A helical minibinder against archaeal translation initiation factor 1A

A tryptophan in a loop, with arginines nearby, marked the site on this target, translation initiation factor 1A from unclassified Theionarchaea. All structures and binding outcomes here came from computation, and none was measured.

Target sequence: MRILAKNRTESDQIGRIRFPKGREVIGRVVQMMGYGKMTVKCTDGKIRLCRIPGRFRNRLWIRVNDMVLVKPWELAEDEKGDIIYRYTRAQSHWLERKKKIRL

Starting binder: DEEEEIFAEVQREYNEQFQRFLREVREQGGENYEERLERFNRRFDRWLERNYPRFWRRYILPDLEDD

Predicted complex (target, then binder):
Amino acid sequence: MRILAKNRTESDQIGRIRFPKGREVIGRVVQMMGYGKMTVKCTDGKIRLCRIPGRFRNRLWIRVNDMVLVKPWELAEDEKGDIIYRYTRAQSHWLERKKKIRL
Amino acid sequence: DEEEEIFAEVQREYNEQFQRFLREVREQGGENYEERLERFNRRFDRWLERNYPRFWRRYILPDLEDD
């Protein structure tokens, strides 16, 4: 029955969601800044200038309003970070509904 | 390489269209920003599908199919 297959897909989506570890934070892209940089409003209330690390260049296409996972830099951790994951639209909606994330 | 050139071209076009979108929002008082942004993103997705269908299939279509 189609309902059972749909339920397995939701379980797979939950199992694939990359959750923050340690000092990682979730955020939403506010503005593209050029030169591979963007501002991200994060769940800890901070706005960070973030970049896509070289290992992800041309593997992540990120635009304004995407939800992303940010690893703050050790130096200037409140102001700067690396983007290490982009959430799909379905994952973003799940995070907002089930984890009460408001960005 | 060709994939890198297309990626850069799409990024430049996105930035240009987004800046035009921001000017329009500011001129109109900024109401319903989130709804307008979602409409902008959908318009850009259609533009991508028409002009860069392989890019769209790689980066946009999977996101739509998860919904």

The 67-residue binder laid three helices around the target's Trp61 and Arg63. Each design was compared with the template, the best design up to then. Below, mutated residues are the binder's, and the residues they touch are the target's.

The run began with Tyr14→Glu + Asn41→Asp. Tyr14, on the first helix, lay against Trp61 and Arg63 and hydrogen-bonded to the Val64 backbone, while Asn41, on the second, rested on Arg63. This variant was predicted to bind far worse, and no reliable pose emerged. Acids might seem suited to an arginine, but probably could not replace the ring's broad surface.

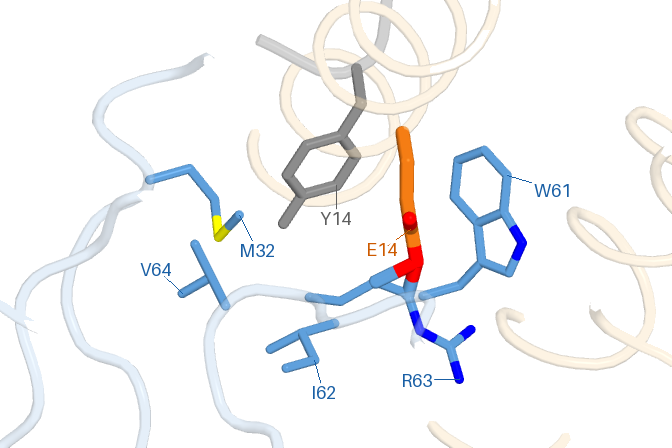
Tyr14→Glu near the target's Trp61, Arg63 and Val64, with the old side chain gray, the new one orange and target residues blue. Dashes in these pictures mark polar contacts in a single prediction; the text counts only contacts that most of the models share.

In Glu4→Asp + Glu34→Ser, Glu4 had only grazed Asn58, and Glu34 had no consistent partner. Taken together, these were expected to tighten binding, and the design became the template. Asp4 formed a salt bridge with Arg57 and a hydrogen bond to Asn58, while Ser34 stayed clear. The shorter acid plausibly placed its charge better, though the mutations were not separated.

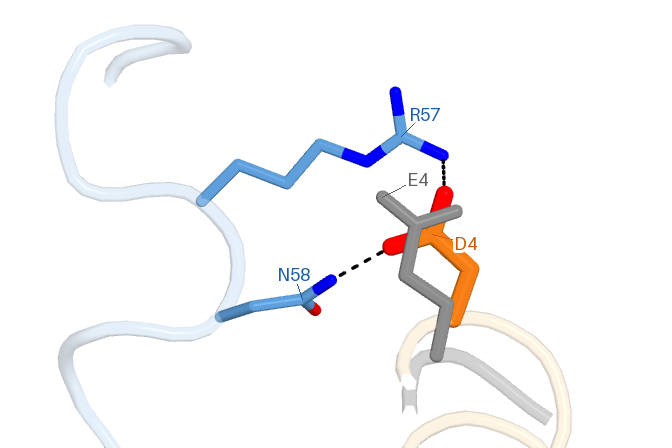
Glu4→Asp beside the target's Arg57 and Asn58.

Asn41→Glu + Ile60→Leu changed the amide against Arg63 and a third-helix residue that brushed Trp61 and Arg63. The bottom line was much poorer predicted binding. With no dependable pose, I could not tell whether the longer acid or the altered branching was responsible.

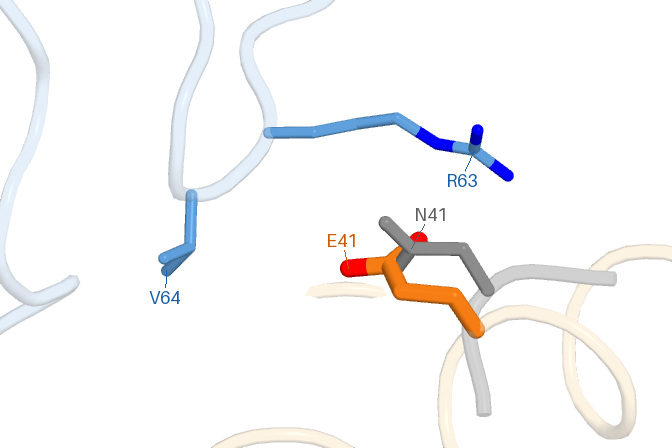
Asn41→Glu beside the target's Arg63 and Val64.

Tyr14→Ile + Asn41→Gln replaced the ring spanning Trp61 and Arg63, along with the amide touching Arg63. The modelled result was much weaker binding and no settled pose. Isoleucine is hydrophobic but lacks a flat face, so greasiness alone may not suffice here, although Gln41 could also have contributed.

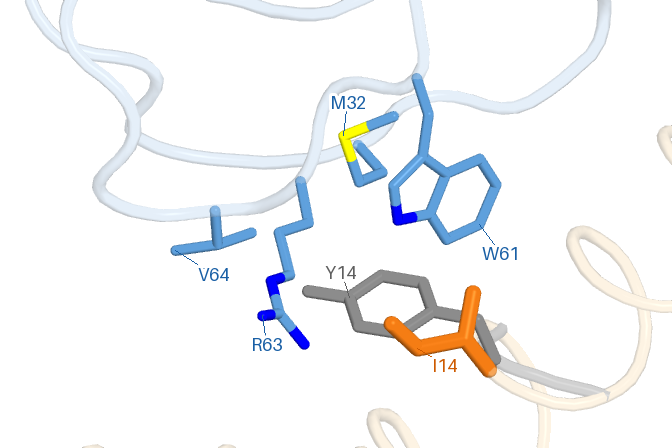
Tyr14→Ile near the target's Trp61 and Arg63, with the variant overlaid on the earlier pose.

Phe7→Pro + Arg58→Lys altered a first-helix ring nestled against Asn58, Leu60 and Trp61, and a third-helix arginine hydrogen-bonded to the Asn58 backbone. By prediction, this pair bound far less tightly than the template. The binder could not be placed with confidence. Proline removes the ring and a backbone hydrogen-bond donor, so it may have damaged both interface and helix.

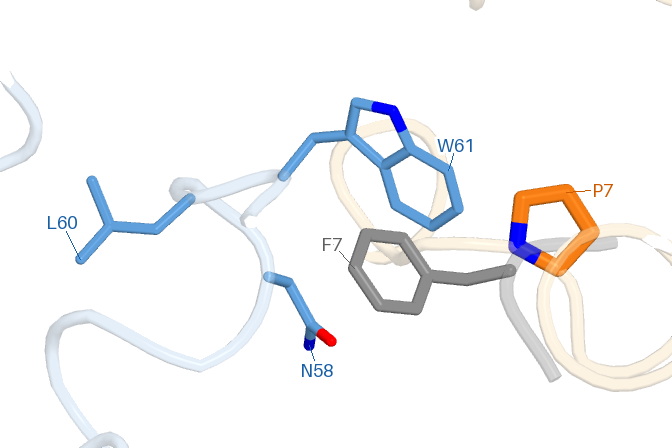
Phe7→Pro beside the target's Asn58, Leu60 and Trp61.

Phe7→Ser + Leu37→Met changed that same ring and a second-helix leucine touching Asn65. The upshot was far poorer computed binding, again without a trustworthy pose. Serine is easier on a helix than proline, which suggested that losing the ring itself mattered, though Met37 clouded the comparison.

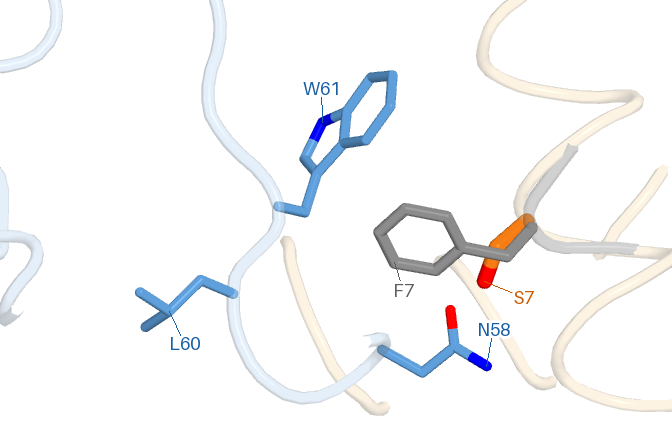
Phe7→Ser near the target's Asn58, Leu60 and Trp61, with the variant superimposed on the earlier pose.

Asp4→Glu + Tyr59→Arg involved the acid that engaged Arg57 and Asn58, and a third-helix tyrosine that leaned on Trp61 and hydrogen-bonded to the Asn58 backbone. This variant was predicted to bind much worse and found no convincing pose. Swapping a ring for a positive charge beside an arginine-rich loop probably hurt, on top of any cost of restoring Glu4.

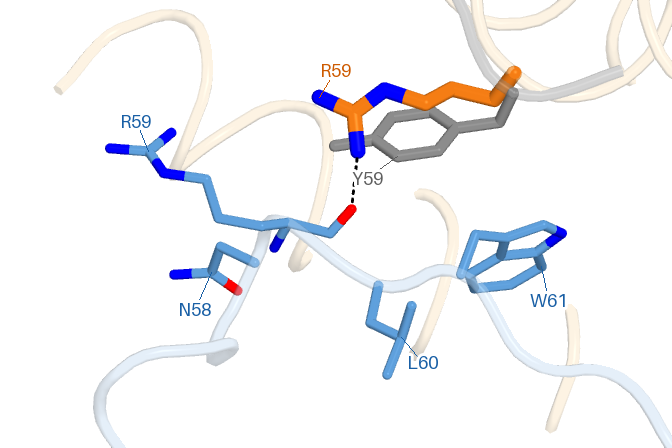
Tyr59→Arg beside the target's Asn58, Arg59 and Trp61.

Tyr14→Phe + Leu64→Phe removed the hydroxyl from the ring against Trp61 and Arg63, and enlarged a third-helix residue with no lasting target contact. As modelled, the pair bound less tightly. Phe14 kept both ring contacts but lost the bond to Val64, and Phe64 found no partner. The pose shifted, moving the binder's Leu37 from the target's Asn65 to Val64. Either the lost bond or the added bulk could have been responsible.

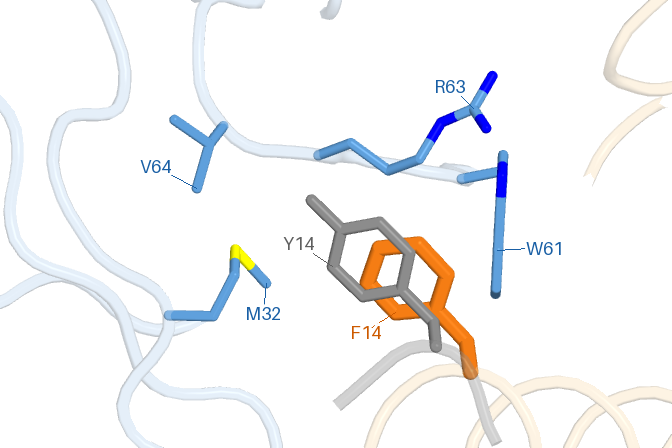
Tyr14→Phe near the target's Trp61, Arg63 and Val64.

Tyr14→Asn + Asp63→Asn changed that tyrosine and a third-helix acid that formed a salt bridge with Arg86, touched Thr88 and Arg89, and hydrogen-bonded to the Arg89 backbone. The net effect was much poorer predicted binding. Asn14 reached only Trp61, and Asn63 kept just a hydrogen bond to Arg86. Losing aromatic surface and a charge pair likely weakened separate patches at once.

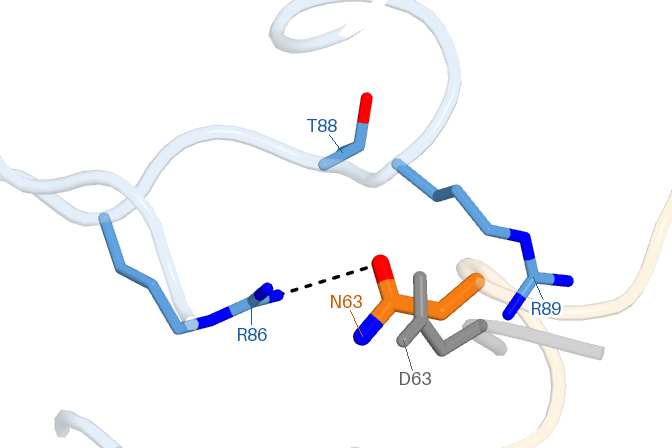
Asp63→Asn beside the target's Arg86, Thr88 and Arg89.

Asp4→Glu + Asp45→Tyr altered the acid at Arg57 and Asn58, and a second-helix acid paired with Arg63. The computed answer was far weaker binding, with no reliable pose. Tyrosine cannot form a salt bridge, so Arg63 presumably lost its countercharge, though the change at position 4 may have added to the loss.

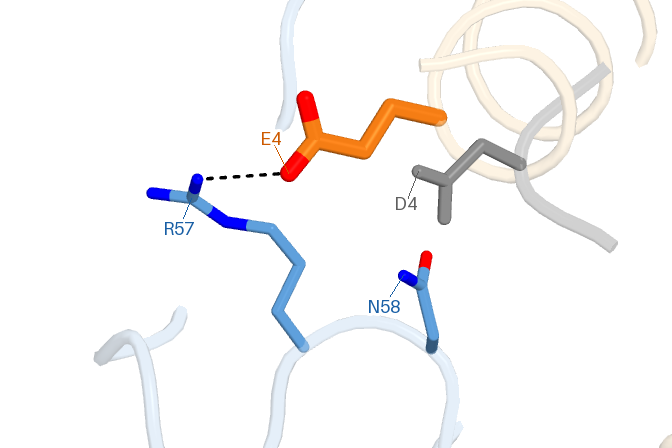
Asp4→Glu beside the target's Arg57 and Asn58.

Phe7→Trp + Leu64→Phe enlarged both the ring against Asn58, Leu60 and Trp61 and the leucine that stayed off the target. Together they were expected to bind much less tightly. Trp7 kept the same partners and Phe64 had none, so the contacts did not explain the drop. Both designs carrying Phe64 had lost ground, making it a suspect alongside the larger ring.

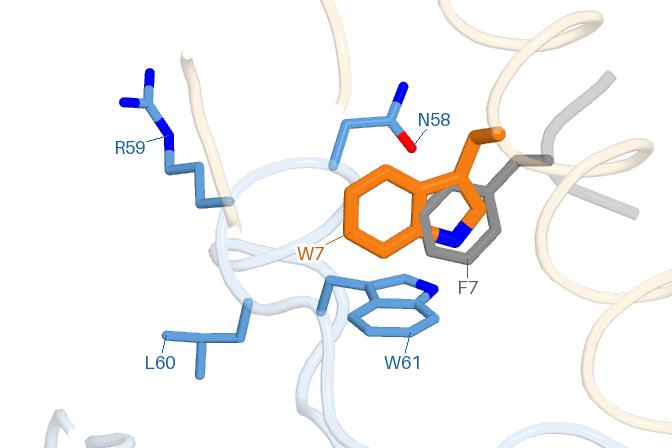
Phe7→Trp beside the target's Asn58, Leu60 and Trp61.

Gln11→Ile + Tyr14→Glu changed first-helix neighbours that both touched Trp61, with Tyr14 also reaching Arg63 and Val64. The verdict was far poorer predicted binding and no credible pose. Glu14 had now fared badly with different companions, pointing again to the missing ring.

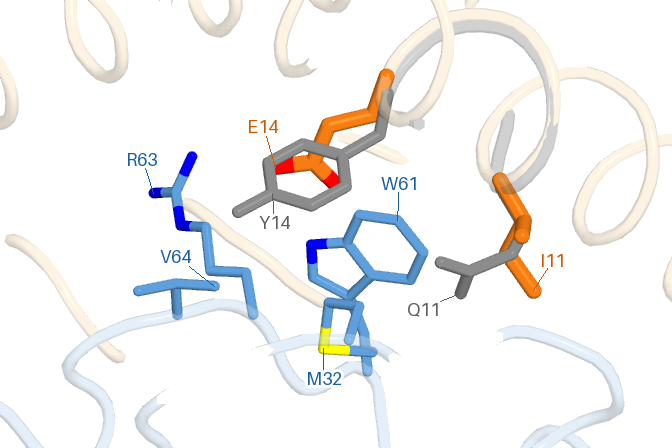
Gln11→Ile + Tyr14→Glu near the target's Trp61 and Arg63, with the variant laid over the earlier pose.

In Tyr59→Phe + Glu65→Asn, the tyrosine had contacted Trp61 and the Asn58 backbone, while Glu65, on the third helix, had no regular partner. This variant was predicted to bind better and became the template. Phe59 gave up the hydrogen bond but settled against Arg59, Leu60 and Trp61, and Asn65 stayed off the target. Shedding the hydroxyl may have let the ring sit more snugly, though an indirect effect of the other mutation remained possible.

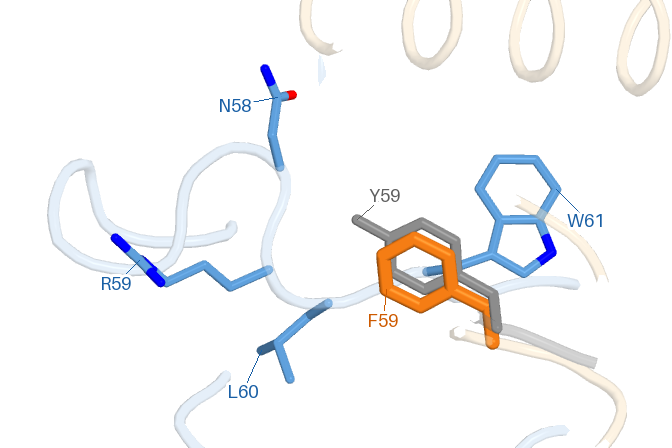
Tyr59→Phe beside the target's Arg59, Leu60 and Trp61.

Asp4→Glu + Asn41→Glu changed a residue hydrogen-bonded to Asn58 and one resting on Arg63. In the model, this pair bound far less tightly. Glu41 did gain a salt bridge with Arg63, but Glu4 only skimmed Asn58, and the binder's Leu37 and Arg58 lost their contacts with the target's Asn65 and Asn58. With the binder's Asp45 already serving Arg63, another acid may have offered too little to offset those losses.

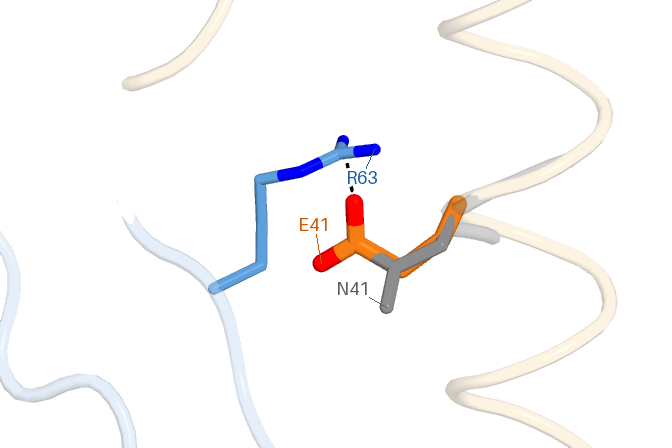
Asn41→Glu beside the target's Arg63, with the old binder overlaid on the new pose.

Phe55→Leu + Arg58→Lys replaced a third-helix ring against Trp61 and the arginine that bonded to the Asn58 backbone, close to the like-charged Arg59. It came down to much poorer computed binding. Leu55 lost Trp61, and Lys58 hardly reached Asn58. The binder gained contacts with the target's Met32, Val64 and Asn65, but its Phe7, Tyr14 and Asn41 left Leu60, Trp61 and Arg63, respectively. The enclosure around the tryptophan appeared to have loosened.

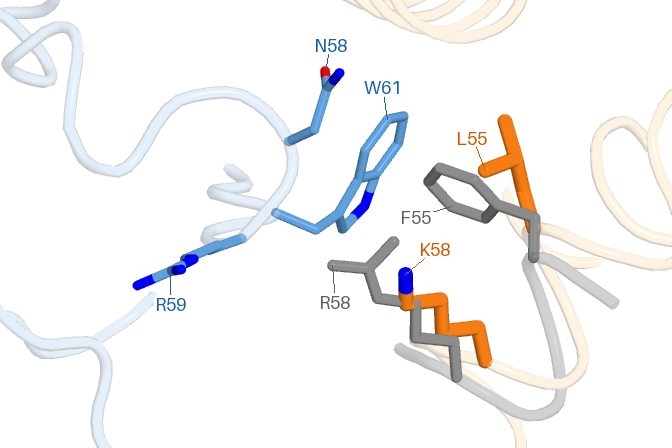
Phe55→Leu + Arg58→Lys near the target's Asn58, Arg59 and Trp61.

Tyr14→Phe + Asp67→Gln changed the ring touching Trp61, Arg63 and the Val64 backbone, and the terminal residue, which grazed Gln13 and Arg89. This design was predicted to bind better and became the template. Phe14 kept Trp61 and Arg63, Gln67 merely brushed Gln13, and the binder's Asn41 gained a hydrogen bond to Arg63, while its Phe18, Leu37 and Arg58 lost contacts. The hydroxyl thus looked dispensable, and the earlier Phe14 setback may have reflected Phe64 or the different template.

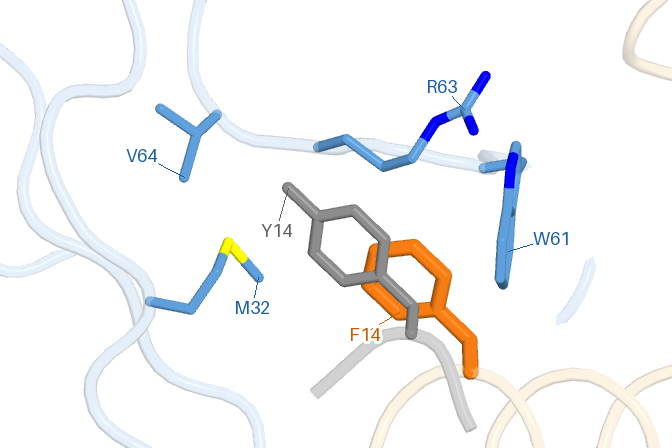
Tyr14→Phe beside the target's Met32, Trp61, Arg63 and Val64.

Val10→Ala + Ile60→Val trimmed a first-helix residue against Trp61 and one lightly touching Trp61 and Arg63. The pair was expected to bind far less tightly. Ala10 still met Trp61, but Val60 lost contact. The binder's Asn41 also lost its hydrogen bond to Arg63, although Phe18 and Leu37 regained theirs with Val64 and Asn65 as packing contacts. The smaller side chains probably left the centre underfilled.

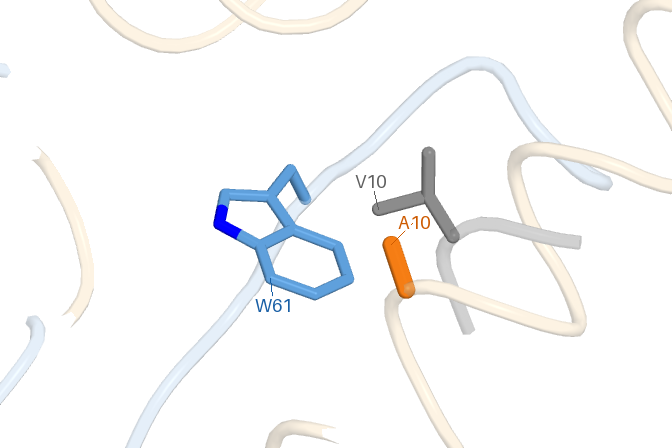
Val10→Ala beside the target's Trp61.

The best design carried Glu4→Asp + Tyr14→Phe + Glu34→Ser + Tyr59→Phe + Glu65→Asn + Asp67→Gln. It was predicted to bind far better than the start, with a confidently modelled interface.

Final binder: DEEDEIFAEVQREFNEQFQRFLREVREQGGENYSERLERFNRRFDRWLERNYPRFWRRFILPDLNDQ

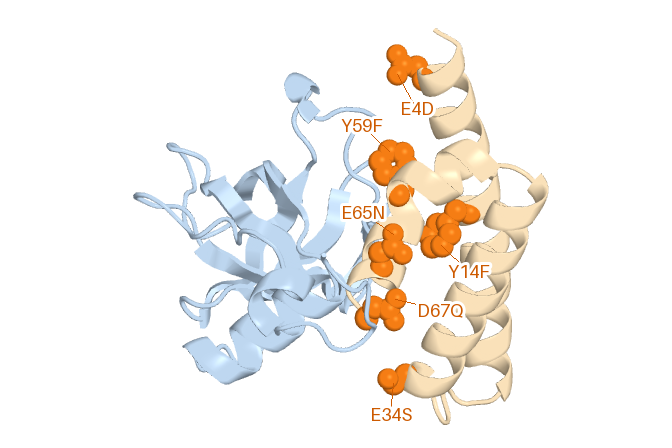
The final complex, with the target pale blue, the binder pale orange and side chains differing from the start as orange spheres.

The predictions favored enclosing the target's Trp61 with phenylalanines at binder positions 7, 14, 55 and 59, supported by Val10 and Gln11. For the target's Arg63, they favored the ring at 14, a neutral Asn41 and an acidic Asp45. At the edges, they favored the binder's short Asp4 by the target's Asn58, and its Asp63 against the target's Arg86. They disfavored designs that replaced the rings with smaller or charged residues, trimmed Val10 and Ile60, removed those acids, added an acid at 41, or enlarged positions 7 and 64. Since every mutation came paired with another, each preference remains an inference.